# Side-chain requirements for a nanobody against a DUF2237 domain-containing protein

The site on this DUF2237 domain-containing protein posed a mixed chemical problem. Its loops, strand and helical segments placed acidic and basic side chains among leucines, aromatic rings and glycines, so a binder had to cover nonpolar surface without leaving buried charges or backbone groups unpaired.

Target sequence: MSDDHDDRNVRGEPLSPCCSEPPTGYLRDGCCRHVEEDLGRHEVCAVVTQEFLEYSREQGNDLVTPRPELEFPGLHPGDRWCLCIGRWLEAKEEGVAPPVDLSATNEAVLETVEMETLEAYAAED

Starting nanobody (VHH): QLQLVESGGGLVQAGGSMRLSCAASRNISAYFLGWHRQAPGKQRELVAKIFLELTDYADSVKGRFTISRDNTKNTVYLQMNSLKVEDTAVYYCAASYNDGLERYWGQGTQVTVSS

The two are predicted to dock like this:
């Protein structure tokens, strides 16, 4: 059983779940794990907003339409989801990046995004 | 519906270089793109990936392989230098769309590195 392990969040703590029901993450286990073969690196736990969902759809990333055959329920504003790093950064460049849950965001993201930047988008509550 | 076609594989001597190309059937600017490989008797493994200006590589190829793309030609490249016998594999172009919900693979191209 080579399950998941000891992924850590950007604070160096054990990675917290992002959303377990419905389960998010590349492996659909609720966690934003680092997976070597994951082209997108679904490592940012974001609290999606209406503005982000609309912008992302315009950029070819439709996160609203349910895809049951892919175990994807469709997202609504306020949902937590493991987003690809590149999609989060694309949205940030346009001023519409959603807040992030730092406890559920993988430390591997720090290879690409500075901690100060992530802290500026930290979700409250 | 996205079609990916690899080319550029073949036989090469160790220490040599080779460039693989992957032609896509439509615009690839919104896709996550990458190369995987599968050696005989082994599982398919990631070699390199690119999205926008972000690139990443398997440790075994860092410094020797370079992924790039040309959006005007809808083409992804893998430049392979300092080739080793252990790089022998079928190389597959891969693409991911809609946050990983849609995944596409090419047919593969054989790369054989002889000593």
């Amino acid at each position: 059983m080579s399950d998941d392990h000891d992924d850590r969040n950007v604070r160096g703590e054990p990675l917290s779940p992002c959303c377990s029901e419905p389960p998010t993450g590349y492996l659909r286990d609720g966690c934003c794990r680092h997976v070597e073969e994951d082209l997108g690196r679904h490592e940012v736990c974001a609290v999606v907003t209406q503005e982000f969902l609309e912008y992302s759809r315009e950029q070819g990333n439709d996160l609203v339409t349910p895809r049951p055959e892919l175990e994807f329920p469709g997202l609504h504003p306020g949902d937590r989801w493991c987003l690809c790093i590149g999609r989060w950064l694309e949205a940030k460049e346009e001023g519409v990046a959603p807040p992030v849950d730092l406890s559920a965001t993988n430390e591997a993201v720090l290879e690409t995004v500075e901690m100060e930047t992530l802290e500026a988008y930290a979700a409250e509550d | 519906q996205l079609q990916l076609v690899e080319s550029g594989g073949g036989l090469v001597q160790a220490g040599g270089s080779m460039r693989l190309s992957c032609a896509a059937s439509r615009n690839i600017s919104a896709y996550f793109l990458g190369w995987h490989r599968q050696a005989p008797g082994k599982q398919r493994e990631l070699v390199a990936k690119i999205f926008l200006e972000l690139t990443d590589y398997a440790d075994s190829v860092k410094g020797r392989f370079t992924i790039s793309r040309d959006n005007t030609k809808n083409t992804v490249y893998l430049q392979m230098n300092s080739l080793k016998v252990e790089d022998t594999a079928v190389y597959y172009c891969a693409a991911s769309y809609n946050d990983g919900l849609e995944r596409y693979w090419g047919q593969g191209t054989q790369v054989t590195v002889s000593s």

All structures and binding outcomes described here were computed, not measured. Each candidate was made from, and compared with, the working design, meaning the best design up to that point. Numbering is sequential along each chain rather than by an antibody scheme, and all mutations are in the binder.

## 1. A30S and D99E

Predicted binding was impaired by A30S in CDR1 together with D99E in CDR3. Binder residue 30 kept its backbone hydrogen bond to target R87. The longer E99 still lay against target L63 but lost the hydrogen bonds to target H42, N61 and C84. That loss may have mattered, although this pair did not separate the two mutations.

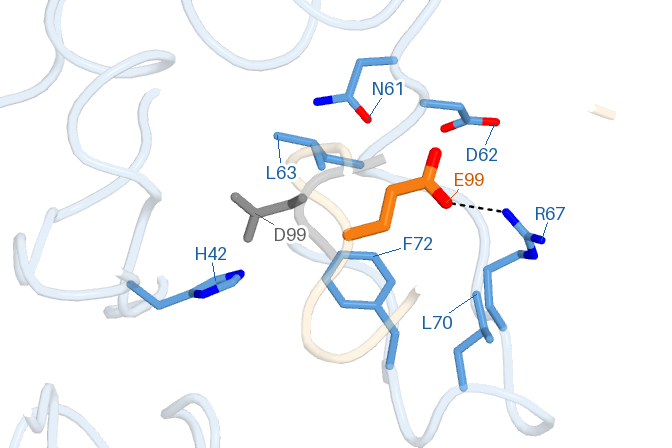
D99E with the old side chain in gray, the new one in orange, and target residues, including H42, N61 and L63, in blue. Each close-up shows one of several predicted models, with close polar atoms joined by dashes; the description keeps to bonds found in a majority of the models.

## 2. F51K and Y97W

F51K in CDR2 and Y97W in CDR3 were predicted to make a far looser binder. Binder F51 had covered target G86 and R87, while binder Y97 had hydrogen-bonded to the backbone of target G60. The variant could not be placed reliably on the target, and neither mutation could be singled out.

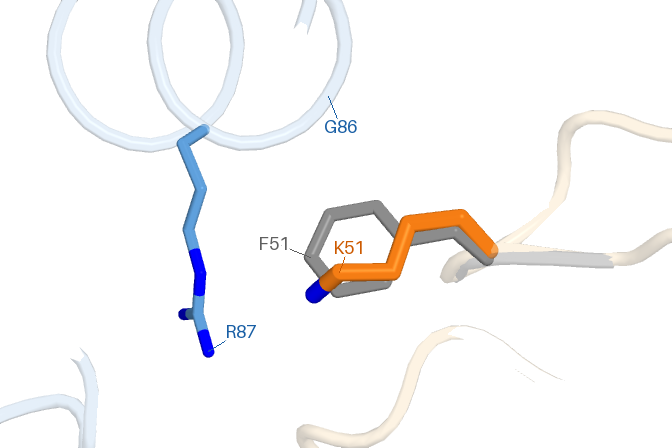
F51K overlaid on the earlier design's pose, with target G86 and R87.

## 3. D99E

For the D99E variant, the modelled interface bound far worse. The aspartate residue had touched target L63 and hydrogen-bonded to target H42, N61 and C84. Glutamate kept the charge and added only a methylene group, yet no dependable binding geometry emerged to explain the decline.

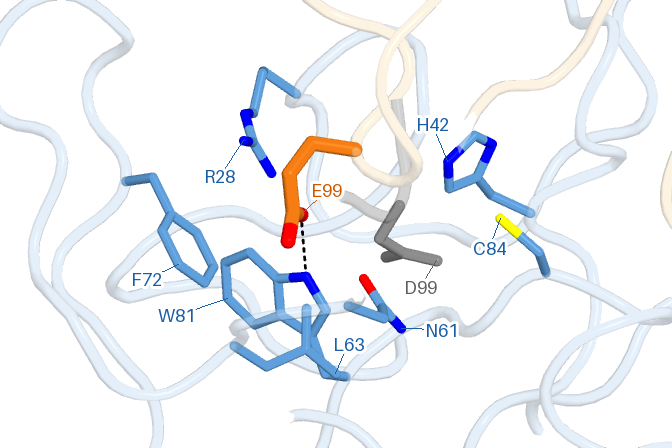
D99E among target residues including H42, N61, L63 and C84.

## 4. A30L

Next to the working design, the A30L variant was predicted to bind far worse. The alanine backbone had hydrogen-bonded to target R87, whereas the variant's position on the target was uncertain. A branched leucine may have been too bulky for so close an approach.

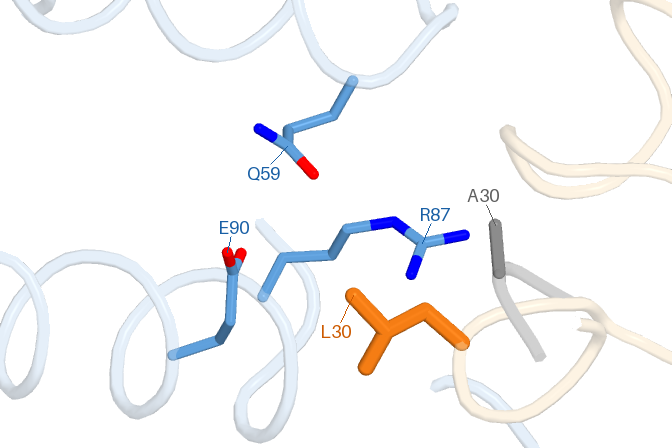
A30L beside target Q59, R87 and E90.

## 5. L52K and D99E

Computed binding improved under L52K and D99E, and both entered the working design. In CDR2, the leucine had only rested against E90 on a target helix; lysine kept that contact and added a salt bridge. Binder E99 packed against target L63, L83 and C84 and hydrogen-bonded to target H42 and C84. Because D99E alone had fared badly, the comparison pointed to L52K, plausibly through charge pairing.

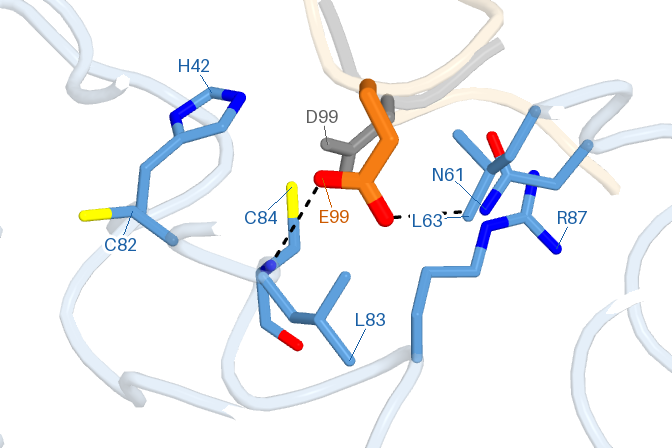
D99E with target residues including H42, L63, L83 and C84.

## 6. F32W

F32W was expected to give a much looser binder than the working design. Both rings at this CDR1 position contacted target L39, G40 and C84, but tryptophan met target G86 in place of R87. The larger indole may have fitted poorly, although the modest change in contacts did not account for so large a penalty.

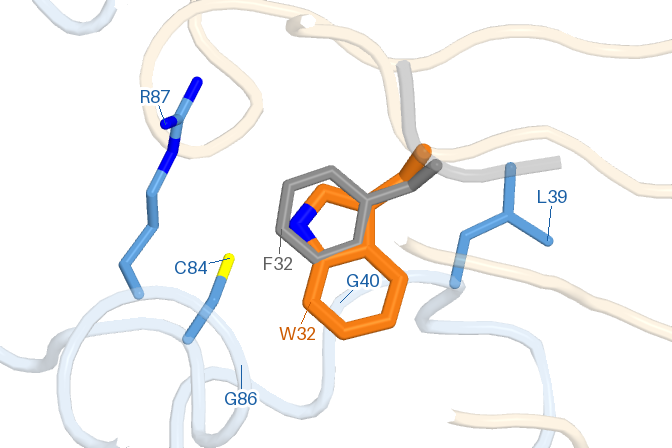
F32W against target L39, G40, C84, G86 and R87.

## 7. A30S

With A30S, the interface was predicted to bind better, and the mutation was carried forward. The backbone hydrogen bond to target R87 was unchanged. Elsewhere, binder F51 reached target E90 and binder Y97 hydrogen-bonded to target Q59, while binder E99 lost its contacts with target L83 and C84. Serine itself gained no contact that explained the improvement.

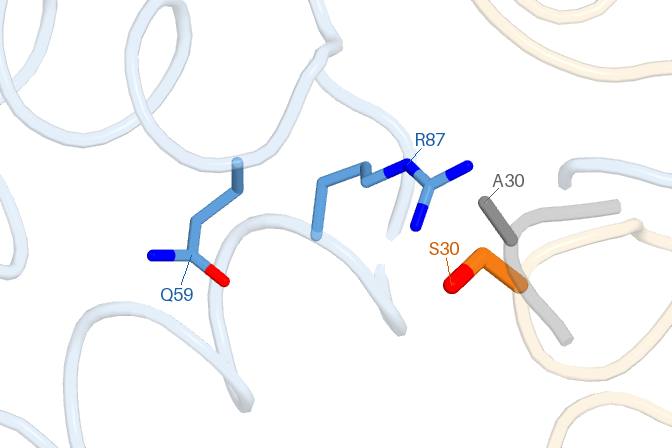
A30S beside target Q59 and R87.

## 8. G34Y and K52N

Compared with the working design, the variant carrying G34Y and K52N bound far worse in the model. G34 in CDR1 had only grazed target L39, and binder K52 had paired with target E90. No reliable complex was obtained. Crowding by tyrosine, removal of the positive charge, or both could have been responsible.

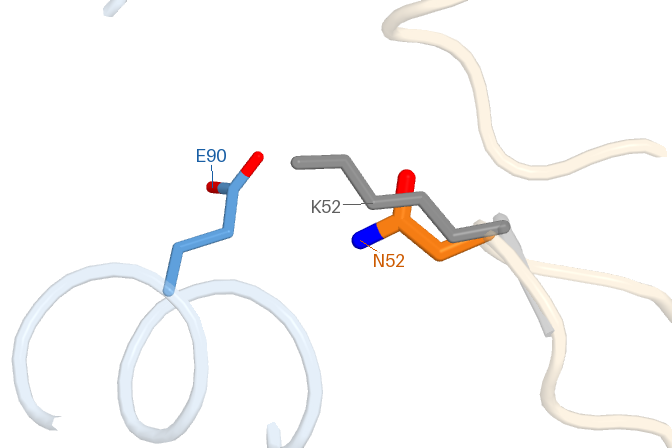
K52N overlaid on the earlier design's pose, with target E90.

## 9. T55I

Predicted binding was preserved under T55I, which was not retained. Neither threonine nor isoleucine at this CDR2 position made lasting contact with the target, which probably explained the tolerance. A new backbone hydrogen bond from binder G100 to target H42 brought no evident benefit.

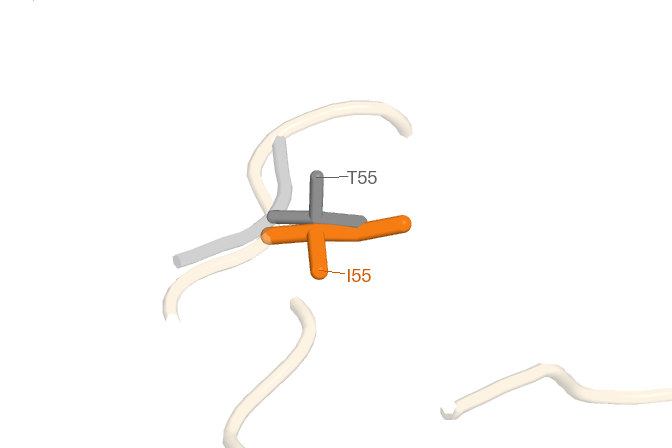
T55I, with no target residue near enough to be drawn.

## 10. S30G

S30G was predicted to make the binder neither tighter nor looser, so serine stayed. Glycine kept the hydrogen bond to target R87, which required only the binder's backbone, and binder E99 regained its contacts with target L83 and C84. The serine hydroxyl thus appeared dispensable in this design.

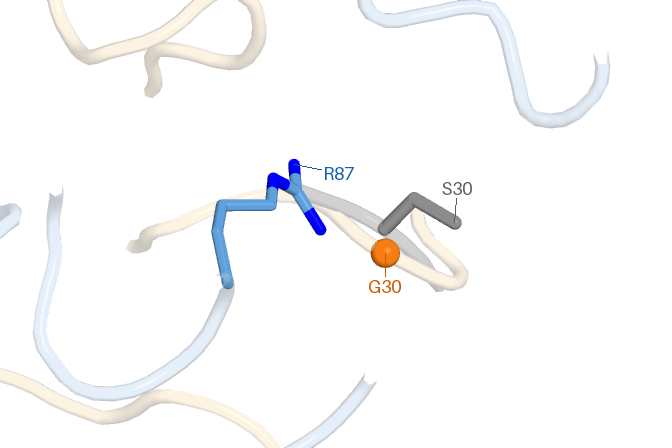
S30G beside target R87.

## 11. S96K

For the S96K variant, the computed interface bound worse. Serine and lysine alike only brushed target L39 from this CDR3 position. Nearby, binder L101 lost contact with target Y26, binder R103 lost a hydrogen bond to target E37, and binder E99 bonded to target H42 through its side chain instead of its backbone. The long, charged lysine may have disturbed the loop without finding a partner.

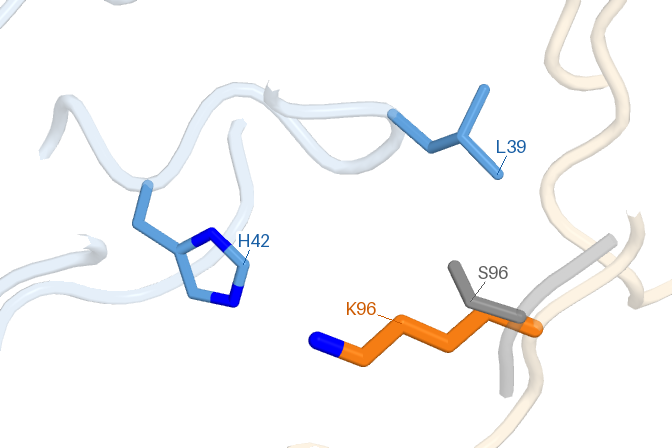
S96K near target L39 and H42.

## 12. F51H and L101E

Next to the working design, the variant with F51H and L101E was expected to bind far worse. Of the phenylalanine's contacts with target G86, R87 and E90, histidine kept only G86. In CDR3, the leucine had leaned on target Y26, whereas glutamate scarcely reached target R67 and L70. The salt bridge from binder E102 to target R67 also disappeared. Both mutations made a nonpolar contact residue more polar, and their effects could not be separated.

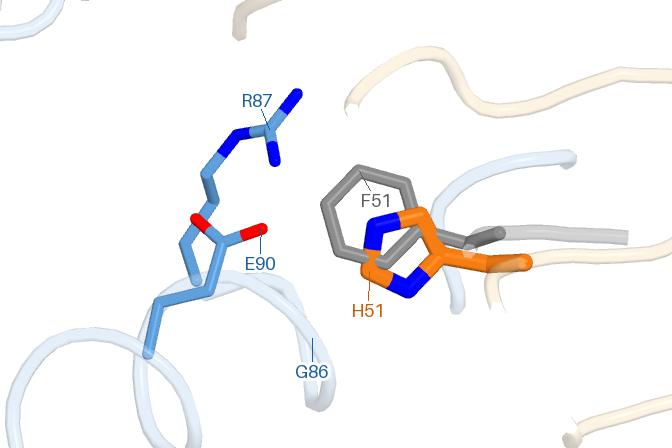
F51H facing target G86, R87 and E90.

## 13. G34D

Modelled binding was severely impaired under G34D. Glycine had made marginal contact with target L39, and the variant had no trustworthy placement. Together with the candidate containing G34Y, this suggested little room for a side chain here, although a charge beside leucine could also have been costly.

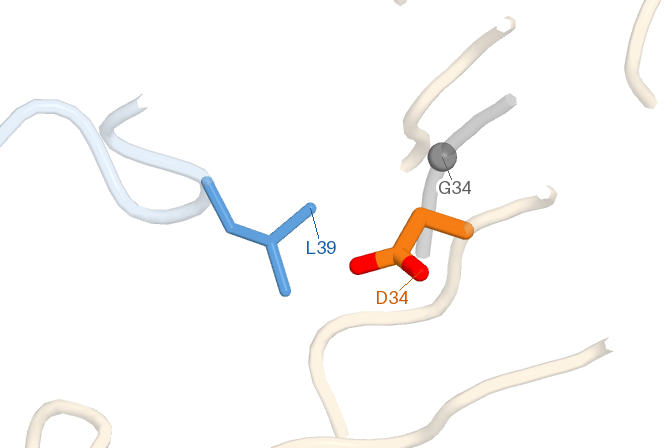
G34D near target L39.

## 14. N98D

N98D left the binder about as tight as the working design in the prediction, and was not adopted. The CDR3 asparagine had lightly touched target G60, N61, D62 and R67, whereas aspartate formed a salt bridge with R67. Desolvation of the new charge, or contacts lost elsewhere, such as binder L101 with target Y26, may have offset that gain.

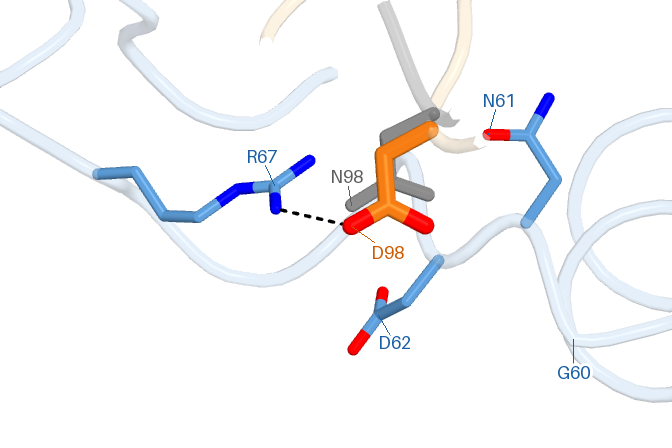
N98D with target G60, N61, D62 and R67.

## 15. F51N

For the F51N variant, the interface was predicted to bind far worse. Asparagine hydrogen-bonded to the backbones of target G40 and G86 but gave up the ring's packing against target G86, R87 and E90. Polar bonds apparently could not replace a broad nonpolar face on this helix, in keeping with the candidates containing F51K and F51H.

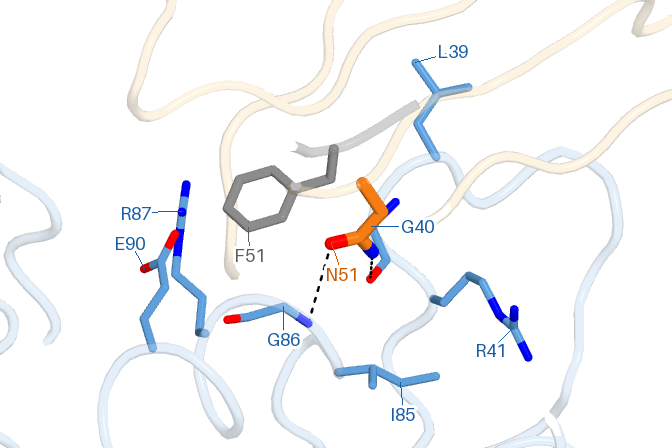
F51N among target residues including G40, G86, R87 and E90.

## 16. E102A

Relative to the working design, the E102A variant bound worse in the model. This CDR3 glutamate had formed a salt bridge with target R67 and packed against target L70; alanine retained only a faint contact with L70. Binder E99 and R103 also lost hydrogen bonds to the target, suggesting that the ion pair helped to position the loop.

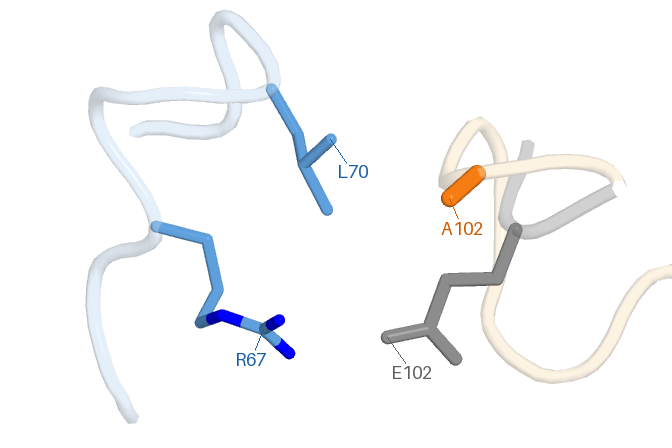
E102A beside target R67 and L70.

## 17. Y97I

Predicted binding improved under Y97I, which was kept. Isoleucine still lay against target G60 but lacked the tyrosine's contact with target R87 and its hydrogen bond to the target Q59 backbone. Binder S30 now bonded to that backbone, and binder N98 engaged target D62, although other contacts were lost, including binder F51 with target E90. The smaller side chain may have let its neighbors settle closer to this target segment.

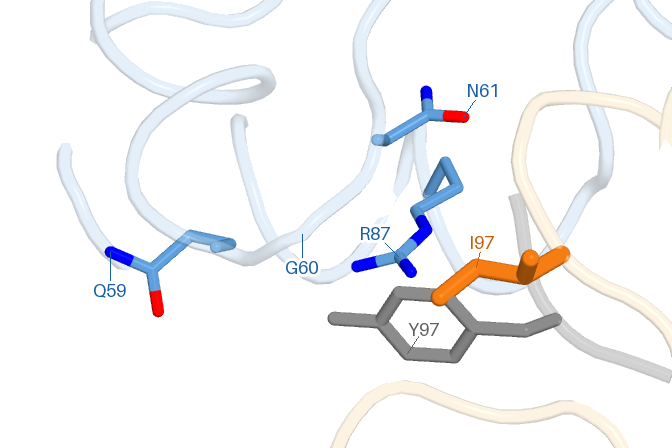
Y97I with target Q59, G60, N61 and R87.

## The final design and the preferences of the site

The best design overall came from candidate 17 and carried A30S, L52K, Y97I and D99E. It was predicted to bind far better than the starting nanobody.

Final sequence: QLQLVESGGGLVQAGGSMRLSCAASRNISSYFLGWHRQAPGKQRELVAKIFKELTDYADSVKGRFTISRDNTKNTVYLQMNSLKVEDTAVYYCAASINEGLERYWGQGTQVTVSS

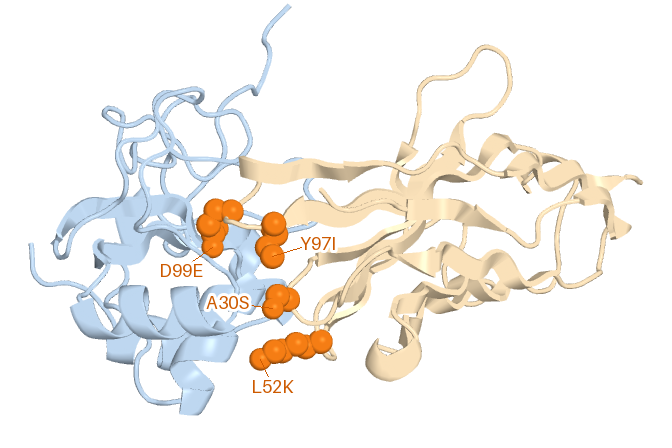
The whole final complex, with the target in pale blue, the binder in pale orange, and side chains that differ from the start as orange spheres.

The predictions favored phenylalanine at binder positions 32 and 51, the first covering target L39, G40, C84 and R87, and the second lying on target G86 and R87. Around these rings they favored complementary charges, with binder K52 opposite target E90 and binder E102 opposite target R67. Binder E99 packed and hydrogen-bonded against the target loops and the strand from W81 to C84, but glutamate fared well here only in designs that also carried K52. Binder L101 and R103 extended the interface to target L70, F72 and Y26.

The predictions also favored a small residue at binder position 30, either serine or glycine, along with glycine at 34 and isoleucine over tyrosine at 97. They disfavored added bulk at 32 or 34, leucine at 30, polar replacements at 51, lysine at 96 and removal of the acid at 102. New hydrogen bonds or salt bridges were not sufficient in themselves, and the charge pair that accompanied a predicted gain was one that preserved the existing packing.